A tryptophan sits on a helix of the target, a thioredoxin-like protein from Hyphomicrobiales, among glycines, leucines and acidic side chains. This surface is the site for an antibody Fv, edited in steps that each start from the running best. All structures and binding outcomes here are computed, and none is measured.

Target: MRAMAAELIVFERDGCPWCQRWNREVGAVYDKTDEAKRLPLRRVNLDRGTAQGLRLDMPVRFTPTFVVVDQDREVGRITGYINDDTFWGLLGTLIAKLPPPVAESSVSAIQR

Starting Fv: VH: EVQLVESGGGLVQPGGSLRLSCAASGFELELYFIHWVRQAPGKGLEWVASIVLGYGIISYADSVKGRFTISADTSKNTAYLQMNSLRAEDTAVYYCARQRYYGLAYWGQGTLVTVSS VL: DIQMTQSPSSLSASVGDRVTITCRASQSVSAYLAWYQQKPGKAPKLLIYSATNLQSGVPSRFSGSRSGTDFTLTISSLQPEDFATYYCQQYFGGPGTFGQGTKVEIK

Structure prediction before any mutation:
Amino acid sequence: MRAMAAELIVFERDGCPWCQRWNREVGAVYDKTDEAKRLPLRRVNLDRGTAQGLRLDMPVRFTPTFVVVDQDREVGRITGYINDDTFWGLLGTLIAKLPPPVAESSVSAIQR
Amino acid sequence: EVQLVESGGGLVQPGGSLRLSCAASGFELELYFIHWVRQAPGKGLEWVASIVLGYGIISYADSVKGRFTISADTSKNTAYLQMNSLRAEDTAVYYCARQRYYGLAYWGQGTLVTVSS
Amino acid sequence: DIQMTQSPSSLSASVGDRVTITCRASQSVSAYLAWYQQKPGKAPKLLIYSATNLQSGVPSRFSGSRSGTDFTLTISSLQPEDFATYYCQQYFGGPGTFGQGTKVEIK
């Protein structure tokens, strides 16, 4: 197995109201954030696909579910979406479990 | 309107116990990170503990681990800080706060805890 | 354990001055840093979150910047209501340590 960059995987379904809310409040801007530079977003729709090549601690049964993987292994997960404030706080706790970044970040930040 | 109101502060002897409350209004407390931050007289701010009840996540500063317990009661929309084995260095104003992203955006007025003989 | 070193510990300034306060982290905290203002007898007020983002309702004379592990709060033109103590706080892995504070006083 090759070592790969860490990523954030969102598991979603069609017609999922909480998935739609997350996409409006977070997903629409996620790729422009510093978090996305560390954790590029990958989307998996449970109605149409599988999470092939991932070693998950347990099956995903609830949407939305957010899984941080490193080297295709689960580091942690956030089950469900309640609000953006808590989502970012929870994601921050998972990012802290990753190895420290090897390169210095830029000073700029993306407006939320 | 988001509001946090601390209560339960007072004078207590070393080795004693005290329970602080943080009553929340304008939001469902269980859905957010709630923090306790303290400030000794004339000193800086010190983070103490945090909880997100809906996710069952609790964290403590090393200075209070084993002595303090953070909890919350959804039926009362209130967070608590149970402080045991109190020491003189625990003397402080205790604030509760609600996190927004990577900042504590909403604060209560604070409640004073004095630990002395 | 991440140490946050604030400098200066205090400064004296006049209304209209440009004021700069620095916070240095003992290790990388990425952009997970906030700045607070506190006036005597009051709770802290969030000014800047995520190192550079201005909190709603905070005047535009406040700004934050980052260079590696060095973080700066700037007040471009000091106003009478800005005499206060300022704190940074790191959020790497969740909220954590505060700097020791910088008191901004009238010259």
């Amino acid at each position: 197995m090759r070592a790969m960059a860490a990523e954030l995987i969102v598991f979603e379904r069609d017609g999922c109201p909480w998935c739609q809310r997350w996409n409006r409040e977070v997903g629409a801007v996620y790729d422009k954030t510093d978090e996305a530079k560390r954790l590029p977003l990958r989307r998996v729709n449970l109605d149409r696909g599988t999470a092939q090549g991932l070693r998950l601690d347990m099956p995903v049964r609830f949407t939305p579910t957010f899984v941080v993987v490193d080297q295709d292994r689960e580091v942690g997960r956030i089950t469900g979406y309640i609000n953006d404030d808590t989502f970012w706080g929870l994601l921050g706790t998972l990012i802290a479990k990753l190895p420290p970044p090897v390169a210095e970040s830029s000073v700029s930040a993306i407006q939320r | 309107e988001v509001q946090l109101v601390e209560s339960g502060g007072g004078l207590v002897q070393p080795g004693g116990s005290l329970r602080l409350s943080c009553a929340a209004s304008g939001f469902e407390l269980e859905l957010y990170f709630i923090h306790w931050v303290r400030q000794a007289p004339g000193k800086g701010l010190e983070w103490v503990a945090s909880i997100v009840l809906g996710y069952g996540i609790i964290s403590y500063a090393d200075s209070v681990k084993g002595r303090f317990t953070i909890s919350a009661d959804t039926s009362k929309n209130t967070a608590y800080l149970q402080m045991n084995s109190l020491r003189a260095e625990d003397t402080a104003v205790y604030y509760c706060a609600r996190q927004r992203y990577y900042g504590l955006a909403y604060w209560g007025q604070g409640t004073l805890v004095t630990v002395s003989s | 354990d991440i140490q946050m070193t604030q400098s200066p510990s205090s400064l004296s300034a006049s209304v209209g001055d440009r004021v700069t306060i620095t916070c240095r982290a003992s290790q990388s905290v990425s952009a997970y840093l906030a700045w607070y203002q506190q006036k005597p007898g009051k709770a802290p007020k969030l000014l800047i979150y995520s190192a550079t983002n201005l909190q709603s309702g905070v005047p535009s004379r406040f700004s934050g910047s980052r260079s590696g592990t060095d973080f700066t709060l700037t007040i471009s033109s000091l106003q009478p209501e800005d005499f206060a103590t300022y704190y940074c706080q790191q959020y790497f892995g969740g909220p954590g340590t505060f700097g020791q504070g910088t008191k901004v006083e009238i010259k």

Numbering runs sequentially along each chain. Binder residues carry VH or VL, and residues without a chain label are the target's.

At the start, the tryptophan, W88, meets VH Y101 and VH Y102, while nearby D85 forms salt bridges with VH R98 and VH R100. VH F33 lies against G89 and L90, and VH Y55 spans I78, I82, T86 and L90. VH L31 and VH Y32 meet the loop around N83, and VL F92 rests on A96.

## Step 1: VL 28 and 92

With VL S28→V/F92→M, the complex is predicted to hold about as before. In CDR-L3, the methionine trades the ring's contact with A96 for one with P101. In CDR-L1, the valine reaches P101 and A103 where serine had no steady partner, and VL Y32 picks up I95. These nonpolar contacts bring no net gain, and neither edit is kept.

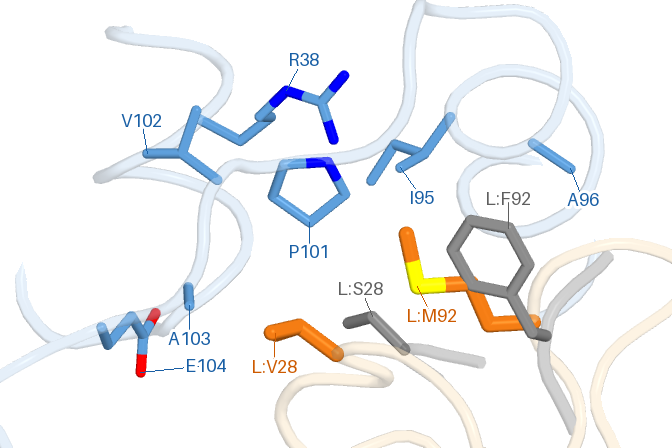
VL S28→V/F92→M near A96, P101 and A103, with old side chains gray, new ones orange and target residues blue. Dashes in these pictures mark polar contacts in a single prediction; some don't hold up in repeat predictions, and the text doesn't count them.

## Step 2: VH 33

The modeled complex suggests that VH F33→L loosens binding. In CDR-H1, phenylalanine covers both G89 and L90, whereas leucine keeps only G89, and a new contact between VL Y32 and I95 does not compensate. Glycine leaves a flat patch on a helix, which probably suits a broad ring. Phenylalanine stays.

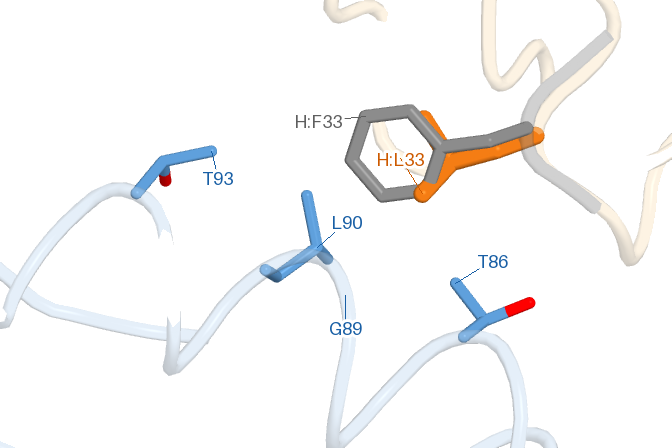
VH F33→L beside G89 and L90.

## Step 3: VL 92

VL F92→Y: predicted binding holds steady. The tyrosine gives up packing on A96 and hydrogen-bonds to R38 instead. A polar contact seems to replace a nonpolar one at about equal value, and the edit is set aside.

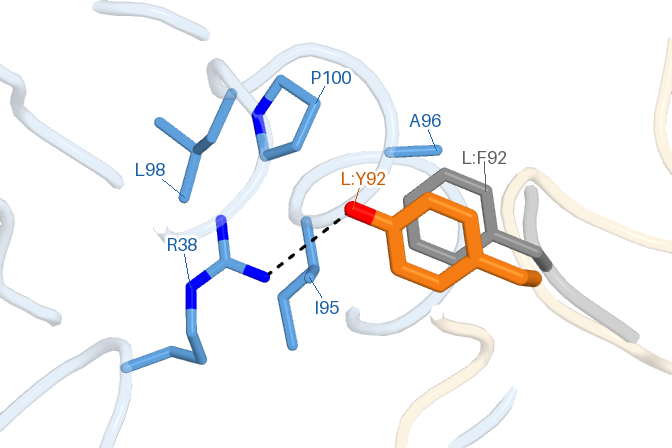
VL F92→Y with R38 and A96.

## Step 4: VH 32 and 101, VL 30

Owing to VH Y32→F/Y101→N with VL S30→T, the modeled complex weakens. VH F32 still lies against N83, and VL 30 has no steady partner in either form. In CDR-H3, asparagine only grazes D85 and W88, where tyrosine packed on the tryptophan. The pose also shifts, so the loss cannot be pinned on one edit, and none is retained.

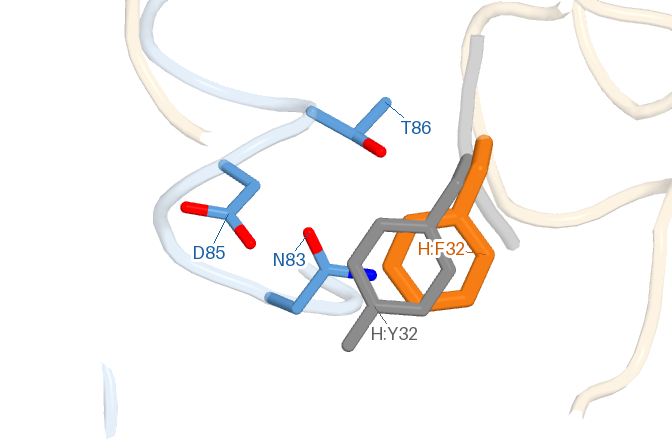
VH Y32→F beside N83, D85 and T86.

## Step 5: VL 52

The model suggests that VL T52→I leaves binding essentially unchanged. Neither side chain makes lasting contact with the target from this CDR-L2 position, so the added hydrophobic surface presumably has nothing to bury against. Threonine stays.

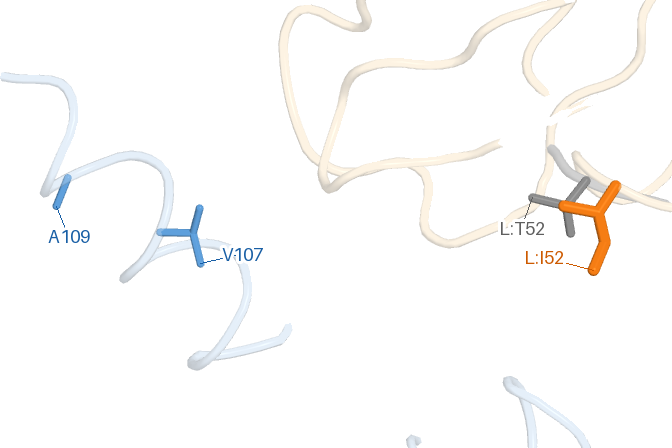
VL T52→I with V107 and A109.

## Step 6: VH 33, 52 and 101

VH F33→L/V52→S/Y101→N: predicted binding deteriorates sharply. The variant cannot be placed reliably on the target, so its contacts are unknown. The replaced residues had met G89 and L90, brushed T86, and packed on W88, respectively. VH F33→L is unfavorable alone, and shrinking two more side chains along the same helix may compound the loss. All are discarded.

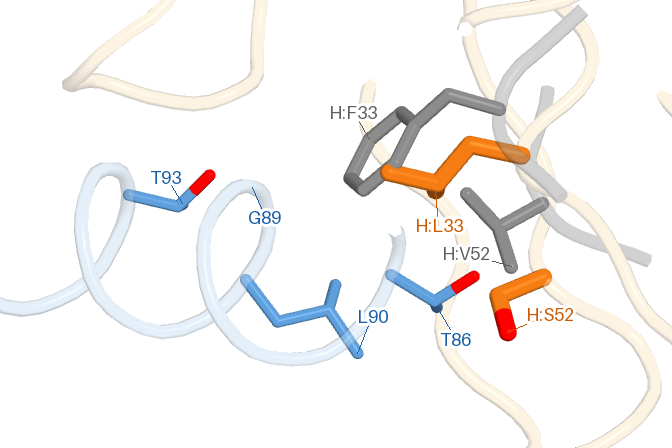
VH F33→L/V52→S near T86, G89 and L90.

## Step 7: VH 54

Owing to VH G54→S, the complex is predicted to strengthen. Glycine had no steady contact, and serine only brushes I82, but neighboring VH Y55 gains a hydrogen bond to the backbone of T79. Serine is less flexible than glycine and may settle CDR-H2 against the target's strand. This becomes the running best.

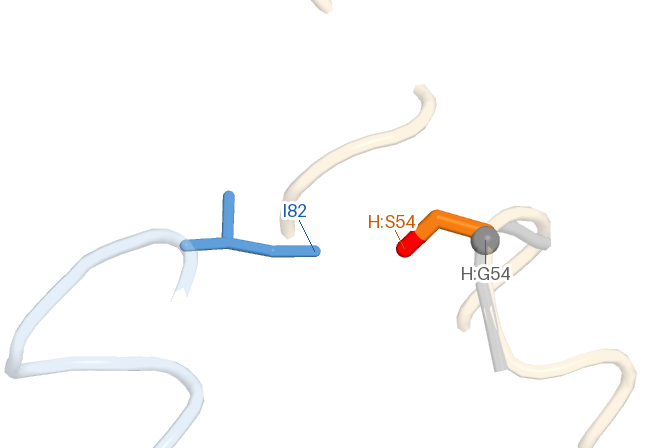
VH G54→S beside I82.

## Step 8: VH 52

The modeled complex suggests that VH V52→L tightens binding. Valine hardly reaches T86 and L90, while leucine, one carbon longer, packs against both. It likely fills a gap between CDR-H2 and the helix, burying nonpolar surface. The edit joins VH S54 in the running best.

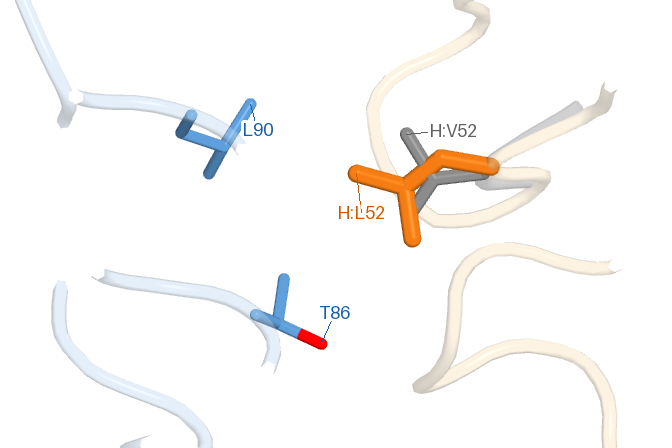
VH V52→L facing T86 and L90.

## Step 9: VL 31

VL A31→N: computed binding stays about level. Alanine only skims D34, whereas asparagine lies against it and forms a hydrogen bond. An amide suits a carboxylate, but both must shed water to pair, which may cancel the benefit. The edit is not adopted.

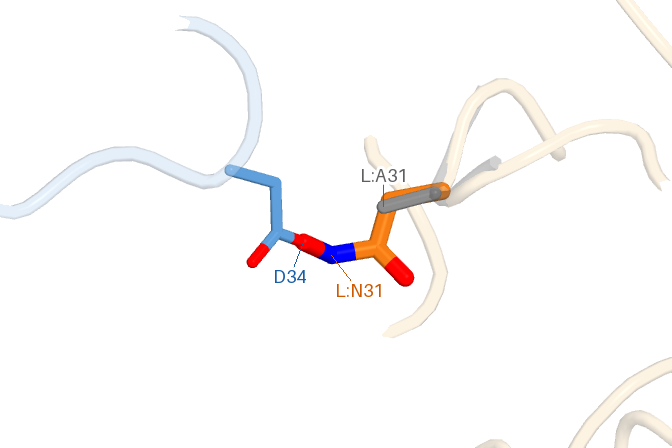
VL A31→N beside D34.

## Step 10: VH 33

With VH F33→I, the predicted complex weakens. Like leucine before it, isoleucine keeps G89 and loses L90. Hydrophobicity alone appears insufficient here, since neither branched side chain matches the reach of the ring. Phenylalanine remains.

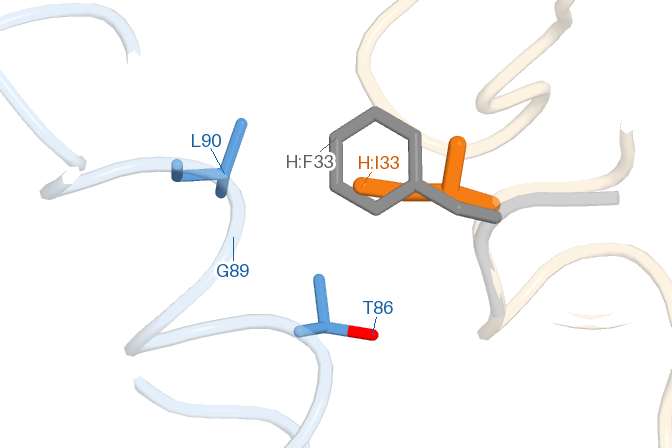
VH F33→I with T86, G89 and L90.

## Step 11: VH 32 and 101, VL 92

The model suggests that VH Y32→L/Y101→E with VL F92→W greatly loosens binding. No dependable pose emerges. The original rings rested on N83 and D85, on W88, and on A96, respectively. A glutamate near D85 could be repelled, and tryptophan could crowd the helix, but the causes cannot be separated. The running best stands.

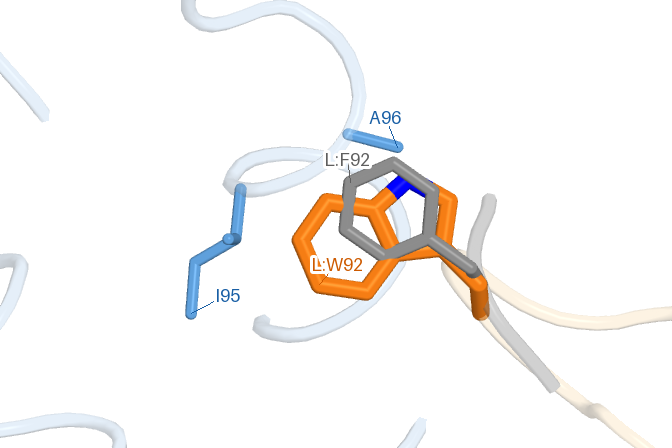
VL F92→W near I95 and A96, with the variant laid onto the earlier design's pose.

## Step 12: VH 100

VH R100→K: predicted binding is about the same. Lysine lies against D85 as arginine does and preserves the positive charge beside that acid. The guanidinium group itself seems dispensable, but the exchange offers no gain and arginine stays.

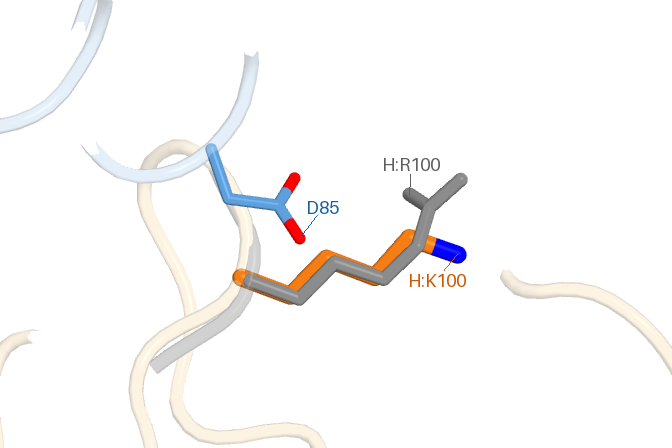
VH R100→K beside D85.

## Step 13: VH 55 and 100, VL 30

Owing to VH Y55→I/R100→D with VL S30→R, the complex is predicted to weaken severely. Its pose is too uncertain to read. VH Y55 had covered I78, I82 and L90 and bonded to the T79 backbone, a bond that an isoleucine side chain cannot make. VH D100 would set an acid beside D85, while VL S30 had no steady contact to lose. Either VH edit could plausibly do harm, and the whole set is dropped.

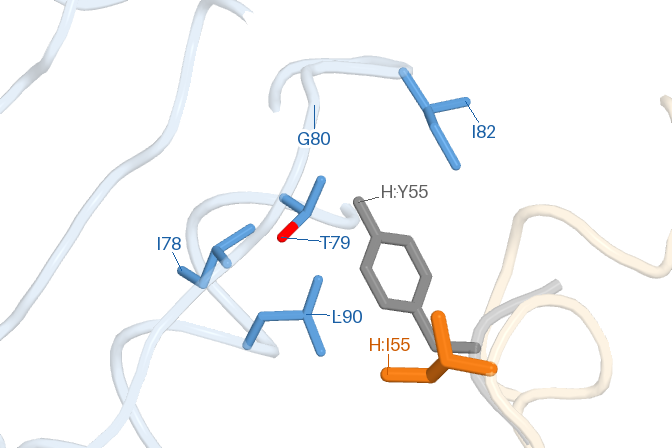
VH Y55→I near I78, T79, I82 and L90, with the variant laid onto the earlier design's pose.

## Step 14: VH 52

The modeled complex suggests that VH L52→P loosens binding drastically. Leucine packed on T86 and L90, and with proline no trustworthy arrangement is found. Valine was tolerated here, so shorter reach is probably only part of the cause. Proline also restricts the backbone and removes its amide hydrogen, which may distort CDR-H2. Leucine is retained.

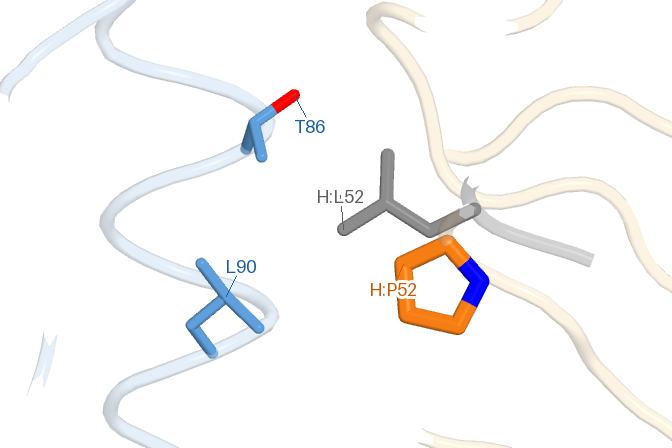
VH L52→P with T86 and L90.

## Step 15: VH 33, VL 32

VH F33→Y with VL Y32→N: predicted binding deteriorates. VH Y33 holds G89 but loses L90, perhaps because its hydroxyl fits poorly in nonpolar surroundings. VL N32 only grazes G92, where tyrosine packed on I95. Either loss could account for the result, and neither edit is kept.

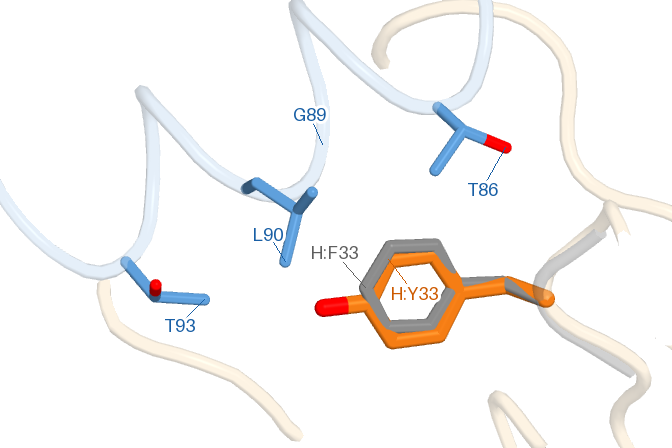
VH F33→Y near G89, L90 and T93.

## Step 16: VH 31 and 101

Owing to VH L31→D/Y101→A, the modeled complex strengthens. VH D31 preserves the packing on I82 and the backbone hydrogen bonds to N83 and T86, so these do not require leucine. VH A101 still packs on W88 and adds a backbone hydrogen bond to D85. Its small size may let CDR-H3 sit closer, though neither edit is tested alone. Both enter the running best.

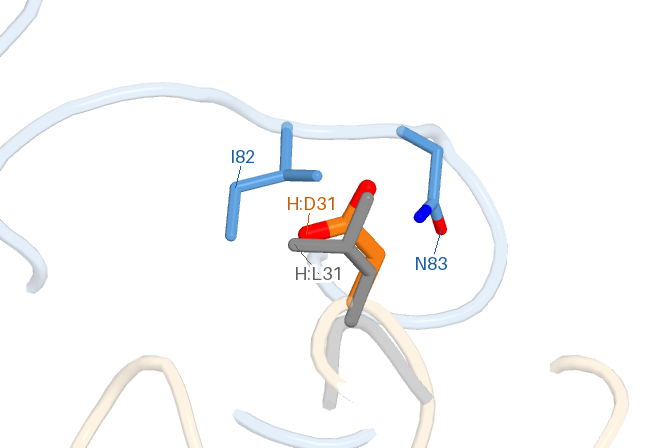
VH L31→D beside I82 and N83.

## Step 17: VL 30 and 53

The model suggests that VL S30→G/N53→S makes little difference to binding. Glycine gives up a faint contact with E104, and VL 53 has no stable partner before or after. Both positions appear peripheral, and the edits are left behind.

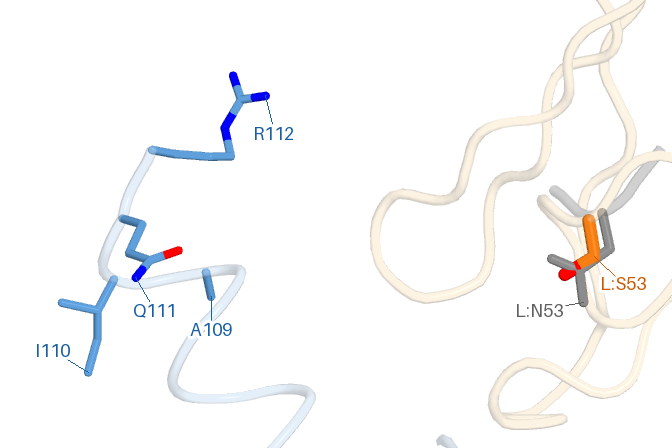
VL N53→S with A109, I110, Q111 and R112.

## Step 18: VL 31, 32 and 91

VL A31→N/Y32→M/Y91→L: predicted binding improves. VL N31 now packs on D34 and hydrogen-bonds to E35. The flexible VL M32 keeps I95 and adds G92, while VL 91 has no steady target contact in either form. VH A101 loses its backbone bond to D85. VL A31→N alone was neutral in an earlier design, so the gain probably needs at least one of its companions. All three are carried forward.

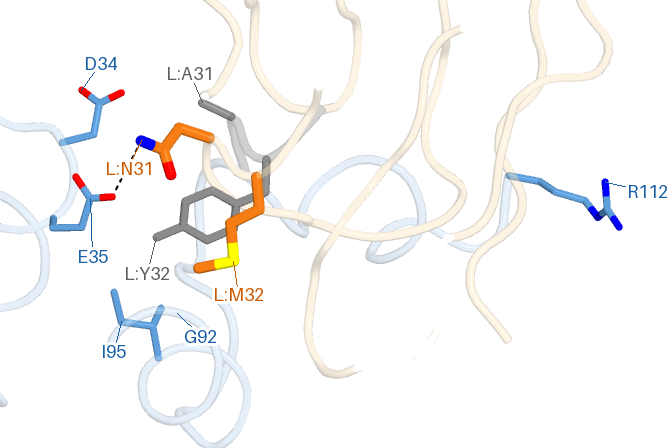
VL A31→N/Y32→M near D34, E35, G92 and I95.

## What the target asks of a binder

The best design overall carries VH L31→D/V52→L/G54→S/Y101→A and VL A31→N/Y32→M/Y91→L. It is predicted to bind far better than the starting Fv, with a confidently modeled interface.

Its sequence: VH: EVQLVESGGGLVQPGGSLRLSCAASGFELEDYFIHWVRQAPGKGLEWVASILLSYGIISYADSVKGRFTISADTSKNTAYLQMNSLRAEDTAVYYCARQRAYGLAYWGQGTLVTVSS VL: DIQMTQSPSSLSASVGDRVTITCRASQSVSNMLAWYQQKPGKAPKLLIYSATNLQSGVPSRFSGSRSGTDFTLTISSLQPEDFATYYCQQLFGGPGTFGQGTKVEIK

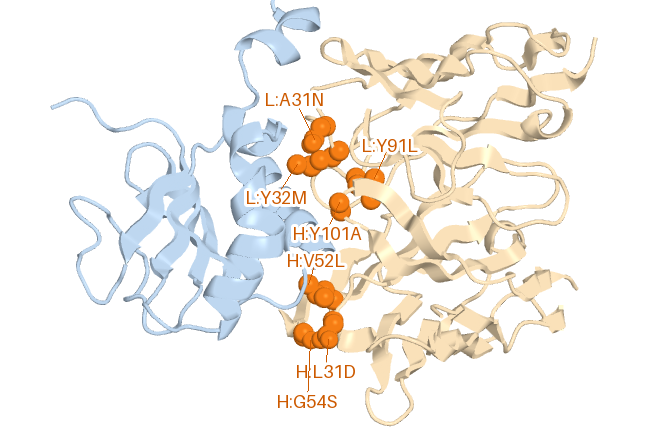
The whole final complex, with the target pale blue, the binder pale orange and side chains that differ from the start as orange spheres.

The predictions favor close nonpolar packing around T86, G89 and L90. Phenylalanine at VH 33 reaches L90 where leucine, isoleucine and tyrosine do not, and leucine at VH 52 fills the space beside it. Serine at VH 54 seems to support VH Y55, which covers I78, I82 and L90 and bonds to the T79 backbone.

Around W88, the favored design has alanine at VH 101 and the never-edited VH Y102, which lies on W88 and G92 and hydrogen-bonds to E35 and the W88 backbone. Arginine or lysine at VH 100 suits D85, and VH D31 and VH Y32 hold the adjoining loop. VL N31 meets the acidic D34 and E35, and VL M32 covers G92 and I95. VL S28 and framework VL R66 engage E104, while VL 92 accepts phenylalanine, tyrosine or methionine.

The predictions disfavor aliphatic replacements at VH 33 and proline at VH 52. Acids at VH 100 or 101, near D85, and loss of VH Y55 also merit caution, although these appear only alongside other edits. Changes at peripheral positions such as VL 30, 52 and 53 bring no predicted gain.